The target is an antibiotic biosynthesis monooxygenase from Gammaproteobacteria.

Target sequence: MSAPDTPLVFYVKLQVKPERVQDWLDALHTLVDRMADEPAFVSCDLHRDAQDPTLFTLYERWNEASVEDFLAHQSTDYRAAYDALLPELLQRPREPQVLELLQSWR

Starting binder sequence: SKEAKILEKIPALLKYLYNQMSPENLEKVLKKFERIFFEEGDPEKALKFLQKVAVKNWLMGGQYKFKDD

Backbone model:
């Protein structure tokens, strides 16, 4: 089954400390492996900027009605553990955006 | 069942905020939550307050510093 017609969509930018990139990648893989089992999870694409090897983006799609509902489901221990690492791994706080799907082409 | 949904969401958001905010910042949030929920007796307003704090904190990458105005 493909993603629903109107998922909640996030675009998250993460600027990682150069010396901590592999640490962050390991932490992210651990997080996403757990997130993928959640009922509302649809997809998560990880990209690295083509020119800045420390800049990463996550493109996330979730079967949630709102950001408020999404956040009410974010109290799991594995998410808390990941979030607690971020200040030590990132150059600055992550930058999320909430997106609205307007059109898809395949 | 609107009231039931409100009372279901409040504990989940409180747990989220416990995981995401420093103790000092969270204490300020909880004092205002308790005022709205218990003293004003308005669970819907209390839920909306928690939702606003959680969304602001998430959008700011965890850097939101709550000040009770």

All structures and binding effects described here are computed predictions, not measurements.

## Mutant 1: M60→L

Binder M60, in helix 3, only grazes target P93. Would M60→L outcompete the starting design for the target?

Result: Yes, it is predicted to, and it becomes the parent, the design on which further substitutions are made. Leucine also just grazes P93, so the contacts do not explain the gain.

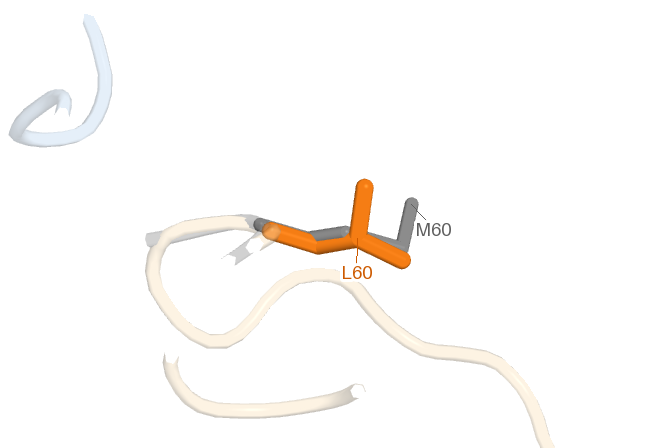
M60→L, with the old side chain gray and the new one orange; target residues, blue in these close-ups, are too distant to be drawn here. Throughout, dashed lines are the polar contacts of just the one model drawn; the text follows the consensus of the predictions, so the two can differ.

## Mutant 2: L13→Q

Binder L13, in helix 1, rests against target L71 and A72. If built, would L13→Q beat the parent?

Result: Probably not; it is predicted to fall far short. Glutamine only brushes target E68, L71 and A72. A polar amide is presumably a poor match for this largely nonpolar patch.

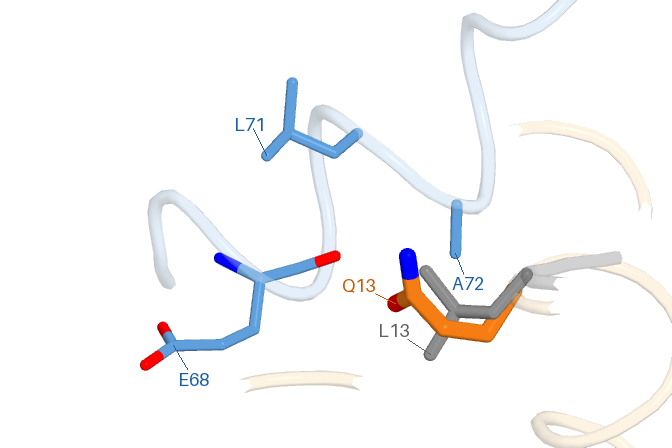
L13→Q beside target E68, L71 and A72.

## Mutant 3: Y16→S

Binder Y16, in helix 1, lies against target L71 and Q74. What happens to binding with Y16→S?

Result: Predicted binding drops sharply, and the binder can no longer be placed reliably. Serine is probably too short to cover the surface that the ring covered.

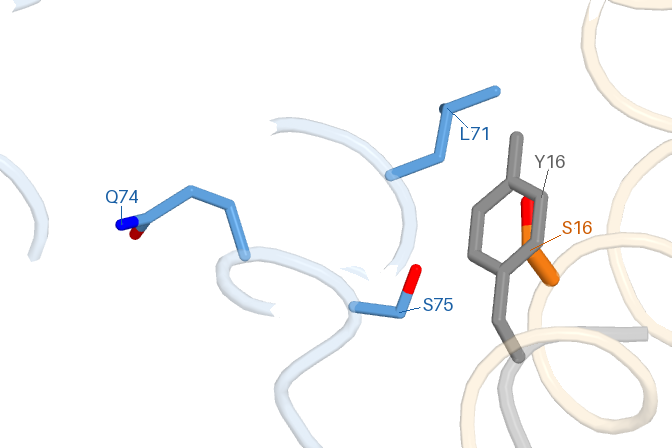
Y16→S near target L71, Q74 and S75.

## Mutant 4: L59→W

Binder L59, in helix 3, lightly touches the target strand residues P96 and V98. Would L59→W outcompete the parent?

Result: No, it is expected to lose heavily, and its position on the target is uncertain. There may be no room for a bulky indole beside the strand.

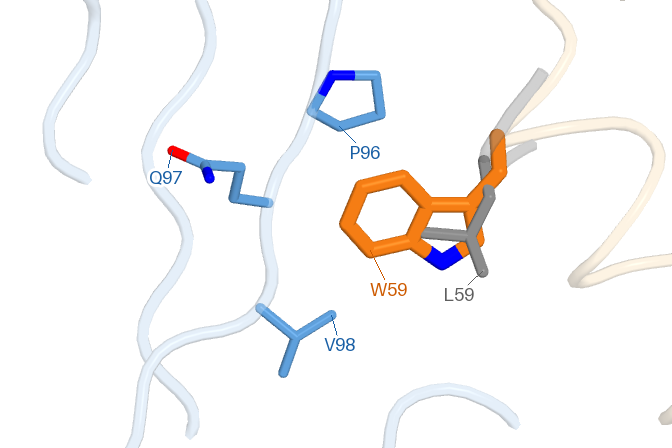
L59→W, laid onto the parent's pose, with target P96, Q97 and V98.

## Mutant 5: A54→P

Binder A54, in helix 3, makes slight contact with target L71. Assuming A54→P were made, would it beat the parent?

Result: Probably not; it is computed to be far weaker. Proline still grazes L71, but binder K15, Y16 and V55 lose their packing against target S75, Q74 and L71, respectively. Proline lacks the backbone NH that a helix needs, so it may distort helix 3 and shift the wider interface.

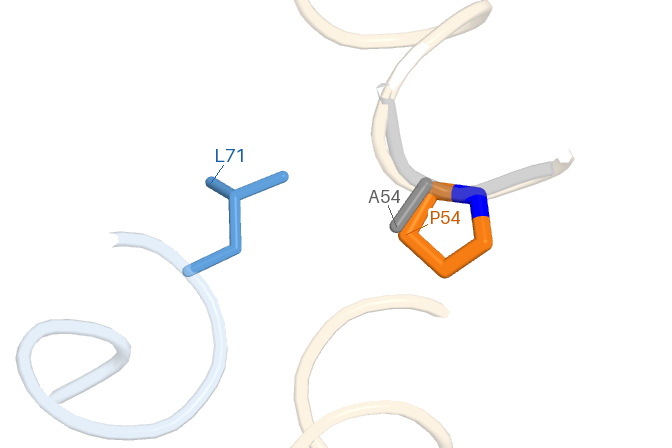
A54→P next to target L71.

## Mutant 6: Q51→H

Binder Q51, in helix 3, leans on target E68. How does binding respond to Q51→H?

Result: It is predicted to fall steeply, with no dependable binding arrangement. A rigid ring may be unable to follow glutamine's path along E68.

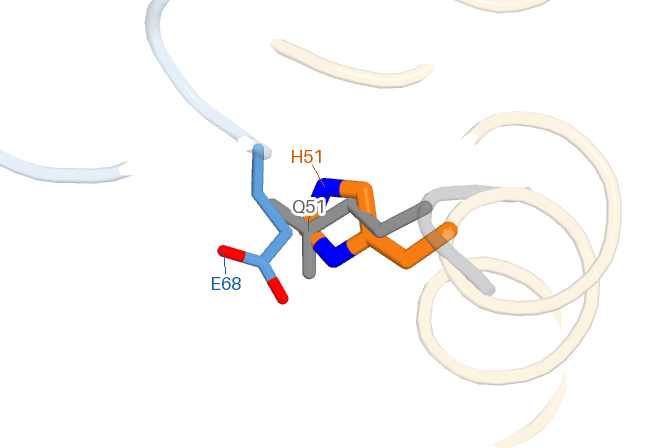
Q51→H beside target E68.

## Mutant 7: L13→F

The parent's L13 sits against target L71 and A72. Would L13→F win a competition with the parent?

Result: No, it is predicted to lose. The ring contacts target E68 as well as L71 and A72, and a backbone hydrogen bond forms between binder Y16 and target S75. However, binder K9 loses its salt bridge to target D69, and binder N19 leaves target A80. The extra bulk seems to nudge helix 1, costing more than it gains.

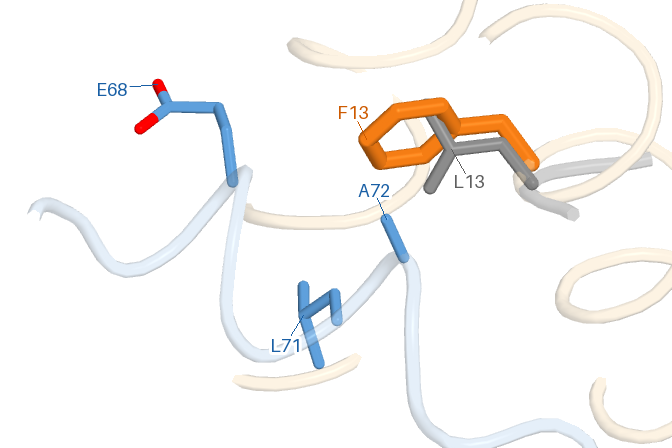
L13→F with target E68, L71 and A72.

## Mutant 8: A54→L

The small methyl group of binder A54 just reaches target L71. If built, would A54→L bind better than the parent?

Result: Probably not; it is expected to be much weaker, and the model cannot settle on a placement. Leucine suits helices, so crowding is the likelier problem here.

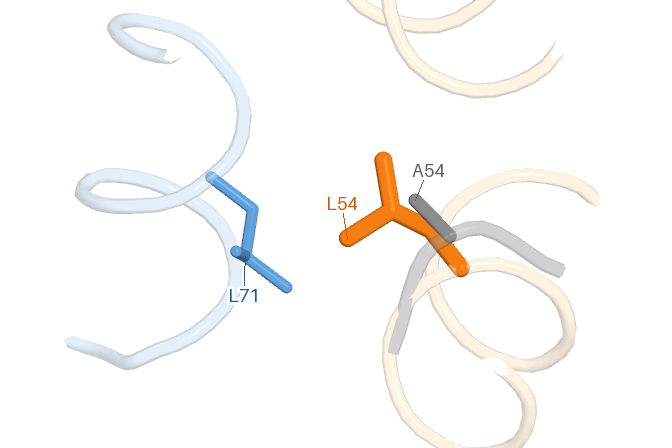
A54→L next to target L71.

## Mutant 9: Q51→M

Binder Q51 lays its polar side chain against target E68. What happens to binding with Q51→M?

Result: Computed binding goes down a long way, and the docking becomes unreliable. Methionine is flexible and similar in size, which suggests that glutamine's amide matters as well as its shape.

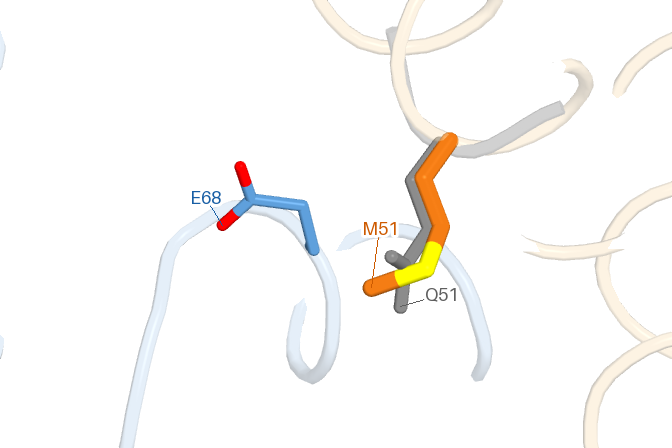
Q51→M beside target E68.

## Mutant 10: V55→D

Binder V55, in helix 3, nestles against target V67, E68 and L71. Would V55→D outcompete the parent?

Result: No, it is predicted to lose by a wide margin, with no trustworthy placement. Aspartate would bury a charge against two hydrophobic side chains and bring it near the acidic E68, both probably costly.

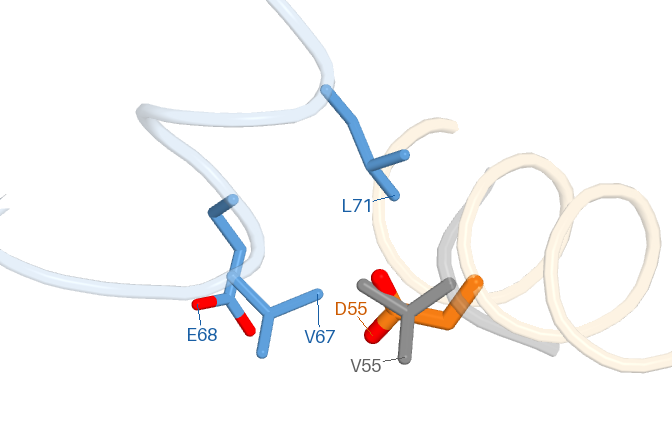
V55→D among target V67, E68 and L71.

## Mutant 11: Q51→K

Binder Q51 is neutral and touches the negatively charged target E68. Assuming Q51→K were made, would it beat the parent?

Result: Probably not; the prediction puts it far behind. Lysine lies against E68 without forming a salt bridge, while binder Y16 loses target Q74 and binder V55 loses target L71. With histidine and methionine also faring badly, the site appears to need glutamine's particular shape and polarity.

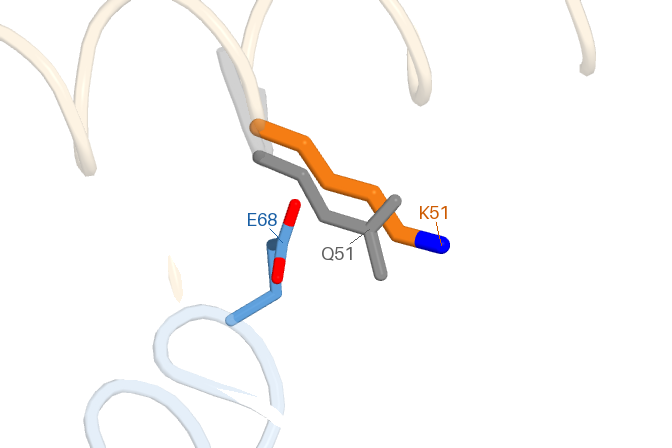
Q51→K beside target E68.

## Mutant 12: L13→M

Binder L13 covers target L71 and A72 with a branched aliphatic side chain. What does L13→M do to binding?

Result: Predicted binding stays about level, and the parent is kept. Methionine holds on to A72 but not L71, and binder N19 slips off target A80. Set against glutamine and phenylalanine, this suggests that moderate size and nonpolar character matter most here.

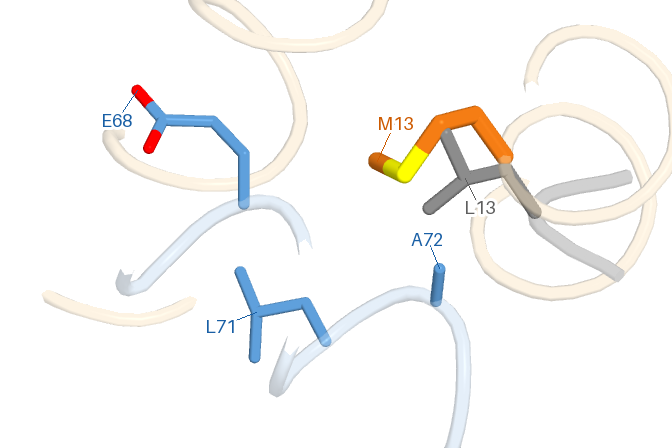
L13→M with target E68, L71 and A72.

## Mutant 13: L59→Q

Binder L59 skims target P96 and V98. Would L59→Q outcompete the parent?

Result: No, it is expected to lose, though less severely than tryptophan does. Glutamine keeps only a faint contact with P96. This nonpolar edge seems to prefer a hydrophobic side chain of modest size.

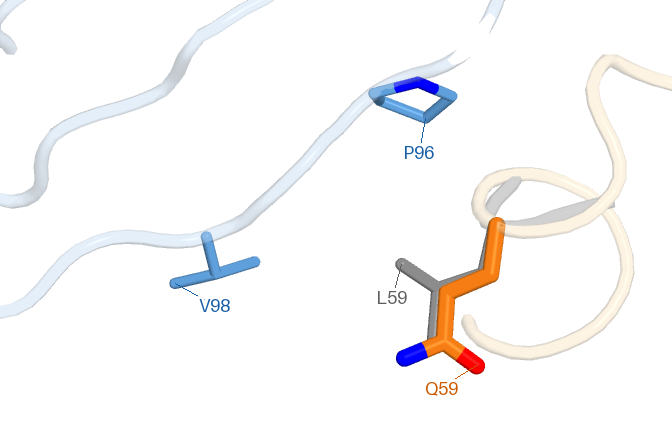
L59→Q near target P96 and V98.

## Mutant 14: L60→F

Binder L60, inherited from mutant 1, has only glancing contact with target P93. If built, would L60→F beat the parent?

Result: Probably not; it is predicted to be far weaker. The contact with P93 stays just as slight and offers no explanation. Size or shape may matter to the binder's own packing at this position.

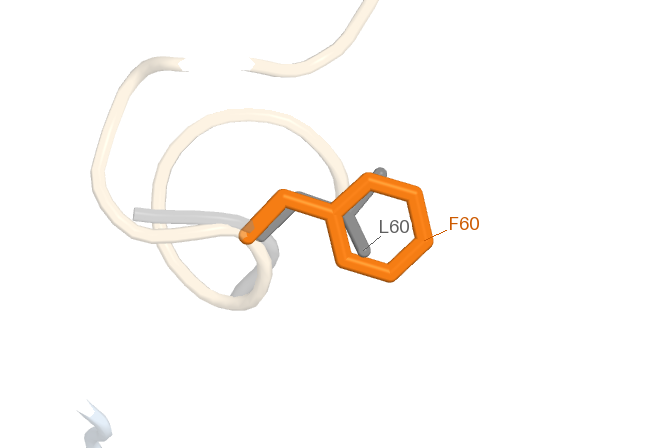
L60→F, with no target residue near enough to be drawn.

## Mutant 15: A12→L

Binder A12, in helix 1, sits against target A72. What happens to binding with A12→L?

Result: Predicted binding goes up, and this mutant, which also carries M60→L, becomes the parent. Leucine has the same partner, A72, and probably buries more nonpolar surface there than a lone methyl group can.

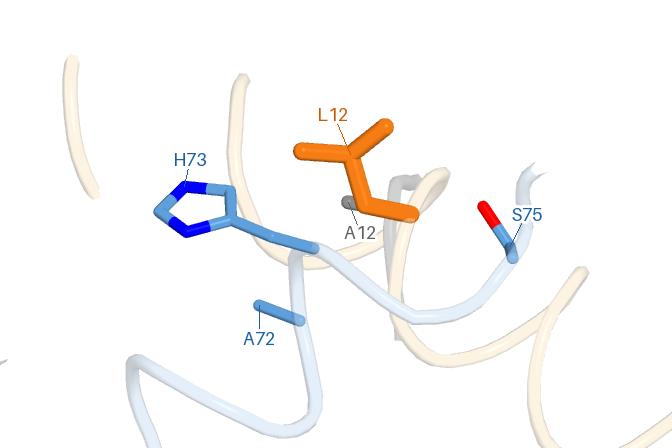
A12→L with target A72, H73 and S75.

## Mutant 16: P11→G

Binder P11, in helix 1, has no lasting contact with the target. Would P11→G outcompete the parent?

Result: Plausibly not; they are predicted to be evenly matched, so P11 stays. Glycine makes no lasting contact either, and exchanging one poor helix former for another may change little.

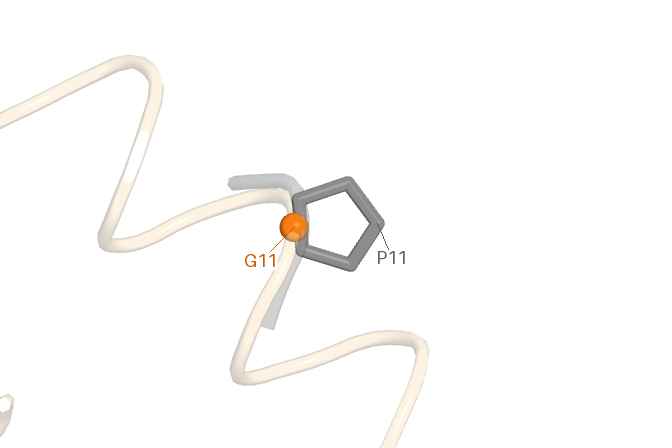
P11→G, with no target residue close enough to appear.

## Mutant 17: L12→Y

The parent's L12 presses on target A72. Assuming L12→Y were made, would it beat the parent?

Result: Probably not; it is computed to fall far short. Tyrosine contacts target A72 and S75, and binder K9 now reaches A72 too. But binder K15 loses S75, binder Y16 loses target Q74, and binder Q20 trades its hydrogen bond to target D83 for simple packing. The ring appears too large to fit without displacing its neighbors.

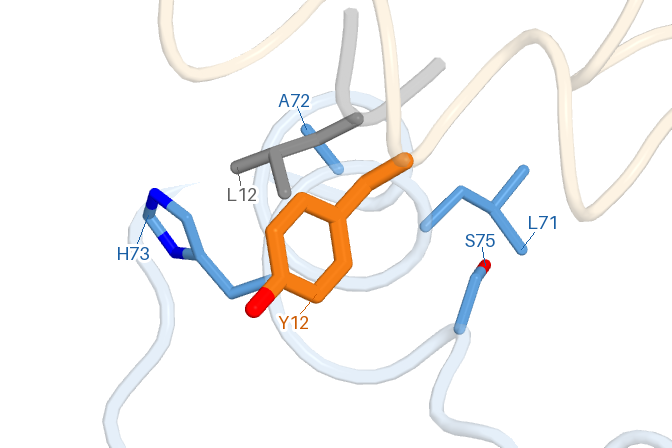
L12→Y with target L71, A72, H73 and S75.

## Mutant 18: W58→I

Binder W58, in helix 3, fits against target F10, V67, L71, P96 and V98. How does binding change with W58→I?

Result: It is predicted to plunge. The binder adopts a different pose, with isoleucine against target L71 and Q74. The broad indole probably anchors the parent by spanning the target's helix and strands, which isoleucine is too small to do.

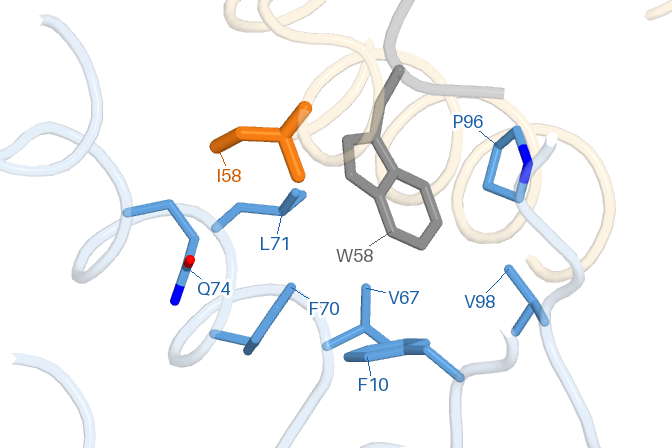
W58→I with target F10, V67, F70, L71, Q74, P96 and V98.

## Mutant 19: Y16→R

The ring of binder Y16 covers target L71 and Q74. Would Y16→R outcompete the parent?

Result: No, it is predicted to lose, though by less than serine does. Arginine lies against L71 and hydrogen-bonds to the backbones of L71 and Q74. Target S75 gains a backbone hydrogen bond with binder L12 but loses contact with binder K15. Arginine's length may partly replace the ring, but its charge sits near target R79, and repulsion could outweigh the new bonds.

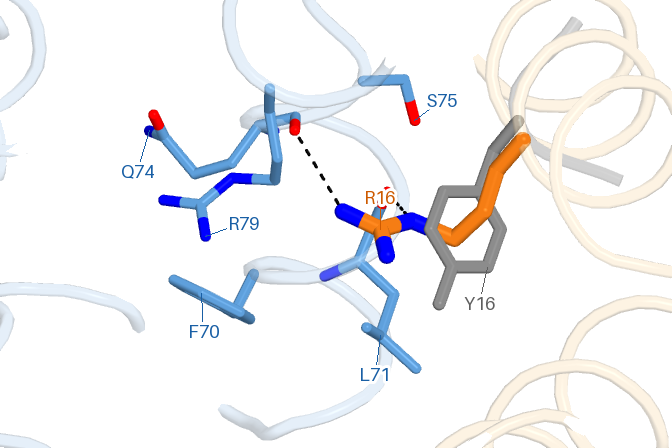
Y16→R with target F70, L71, Q74, S75 and R79.

## The final design

The best design overall is mutant 15, carrying A12→L/M60→L. It is predicted to bind far better than the starting design, and its interface is modelled with confidence.

Final binder sequence: SKEAKILEKIPLLLKYLYNQMSPENLEKVLKKFERIFFEEGDPEKALKFLQKVAVKNWLLGGQYKFKDD

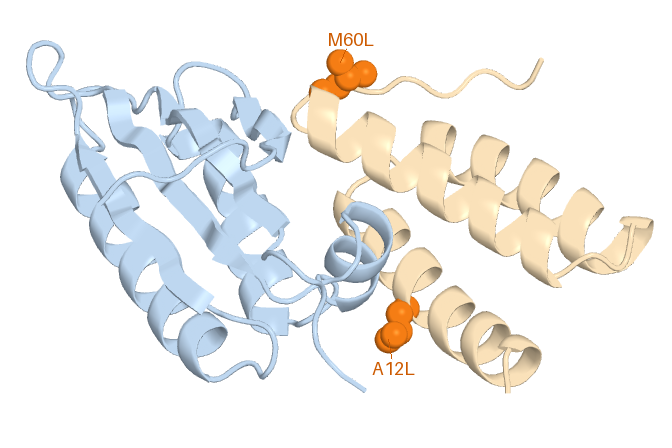
The final complex, with the target pale blue, the binder pale orange and the substituted side chains as orange spheres.

## What this target wants

The predictions favor a hydrophobic core on binder helix 3, with tryptophan at 58 spanning target F10, V67, L71, P96 and V98, and valine at 55 against V67, E68 and L71. Around this core they favor glutamine at 51 beside target E68, a small alanine at 54, and leucine at 59 and 60.

On binder helix 1, they favor medium-sized nonpolar side chains against target A72: leucine at 12, and leucine or methionine at 13. Tyrosine is preferred at 16, over target L71 and Q74. The final model also retains a salt bridge from binder K9 to target D69 and a hydrogen bond from binder Q20 to target D83, though neither binder residue is substituted to test its importance.

The predictions disfavor aromatic bulk at binder positions 12, 13, 59 and 60, polar or acidic replacements at 13, 55 and 59, and proline or leucine at 54. They also disfavor shrinking binder Y16 or W58, and bringing a positive charge near target R79. A new contact is a poor trade when it disturbs those already in place.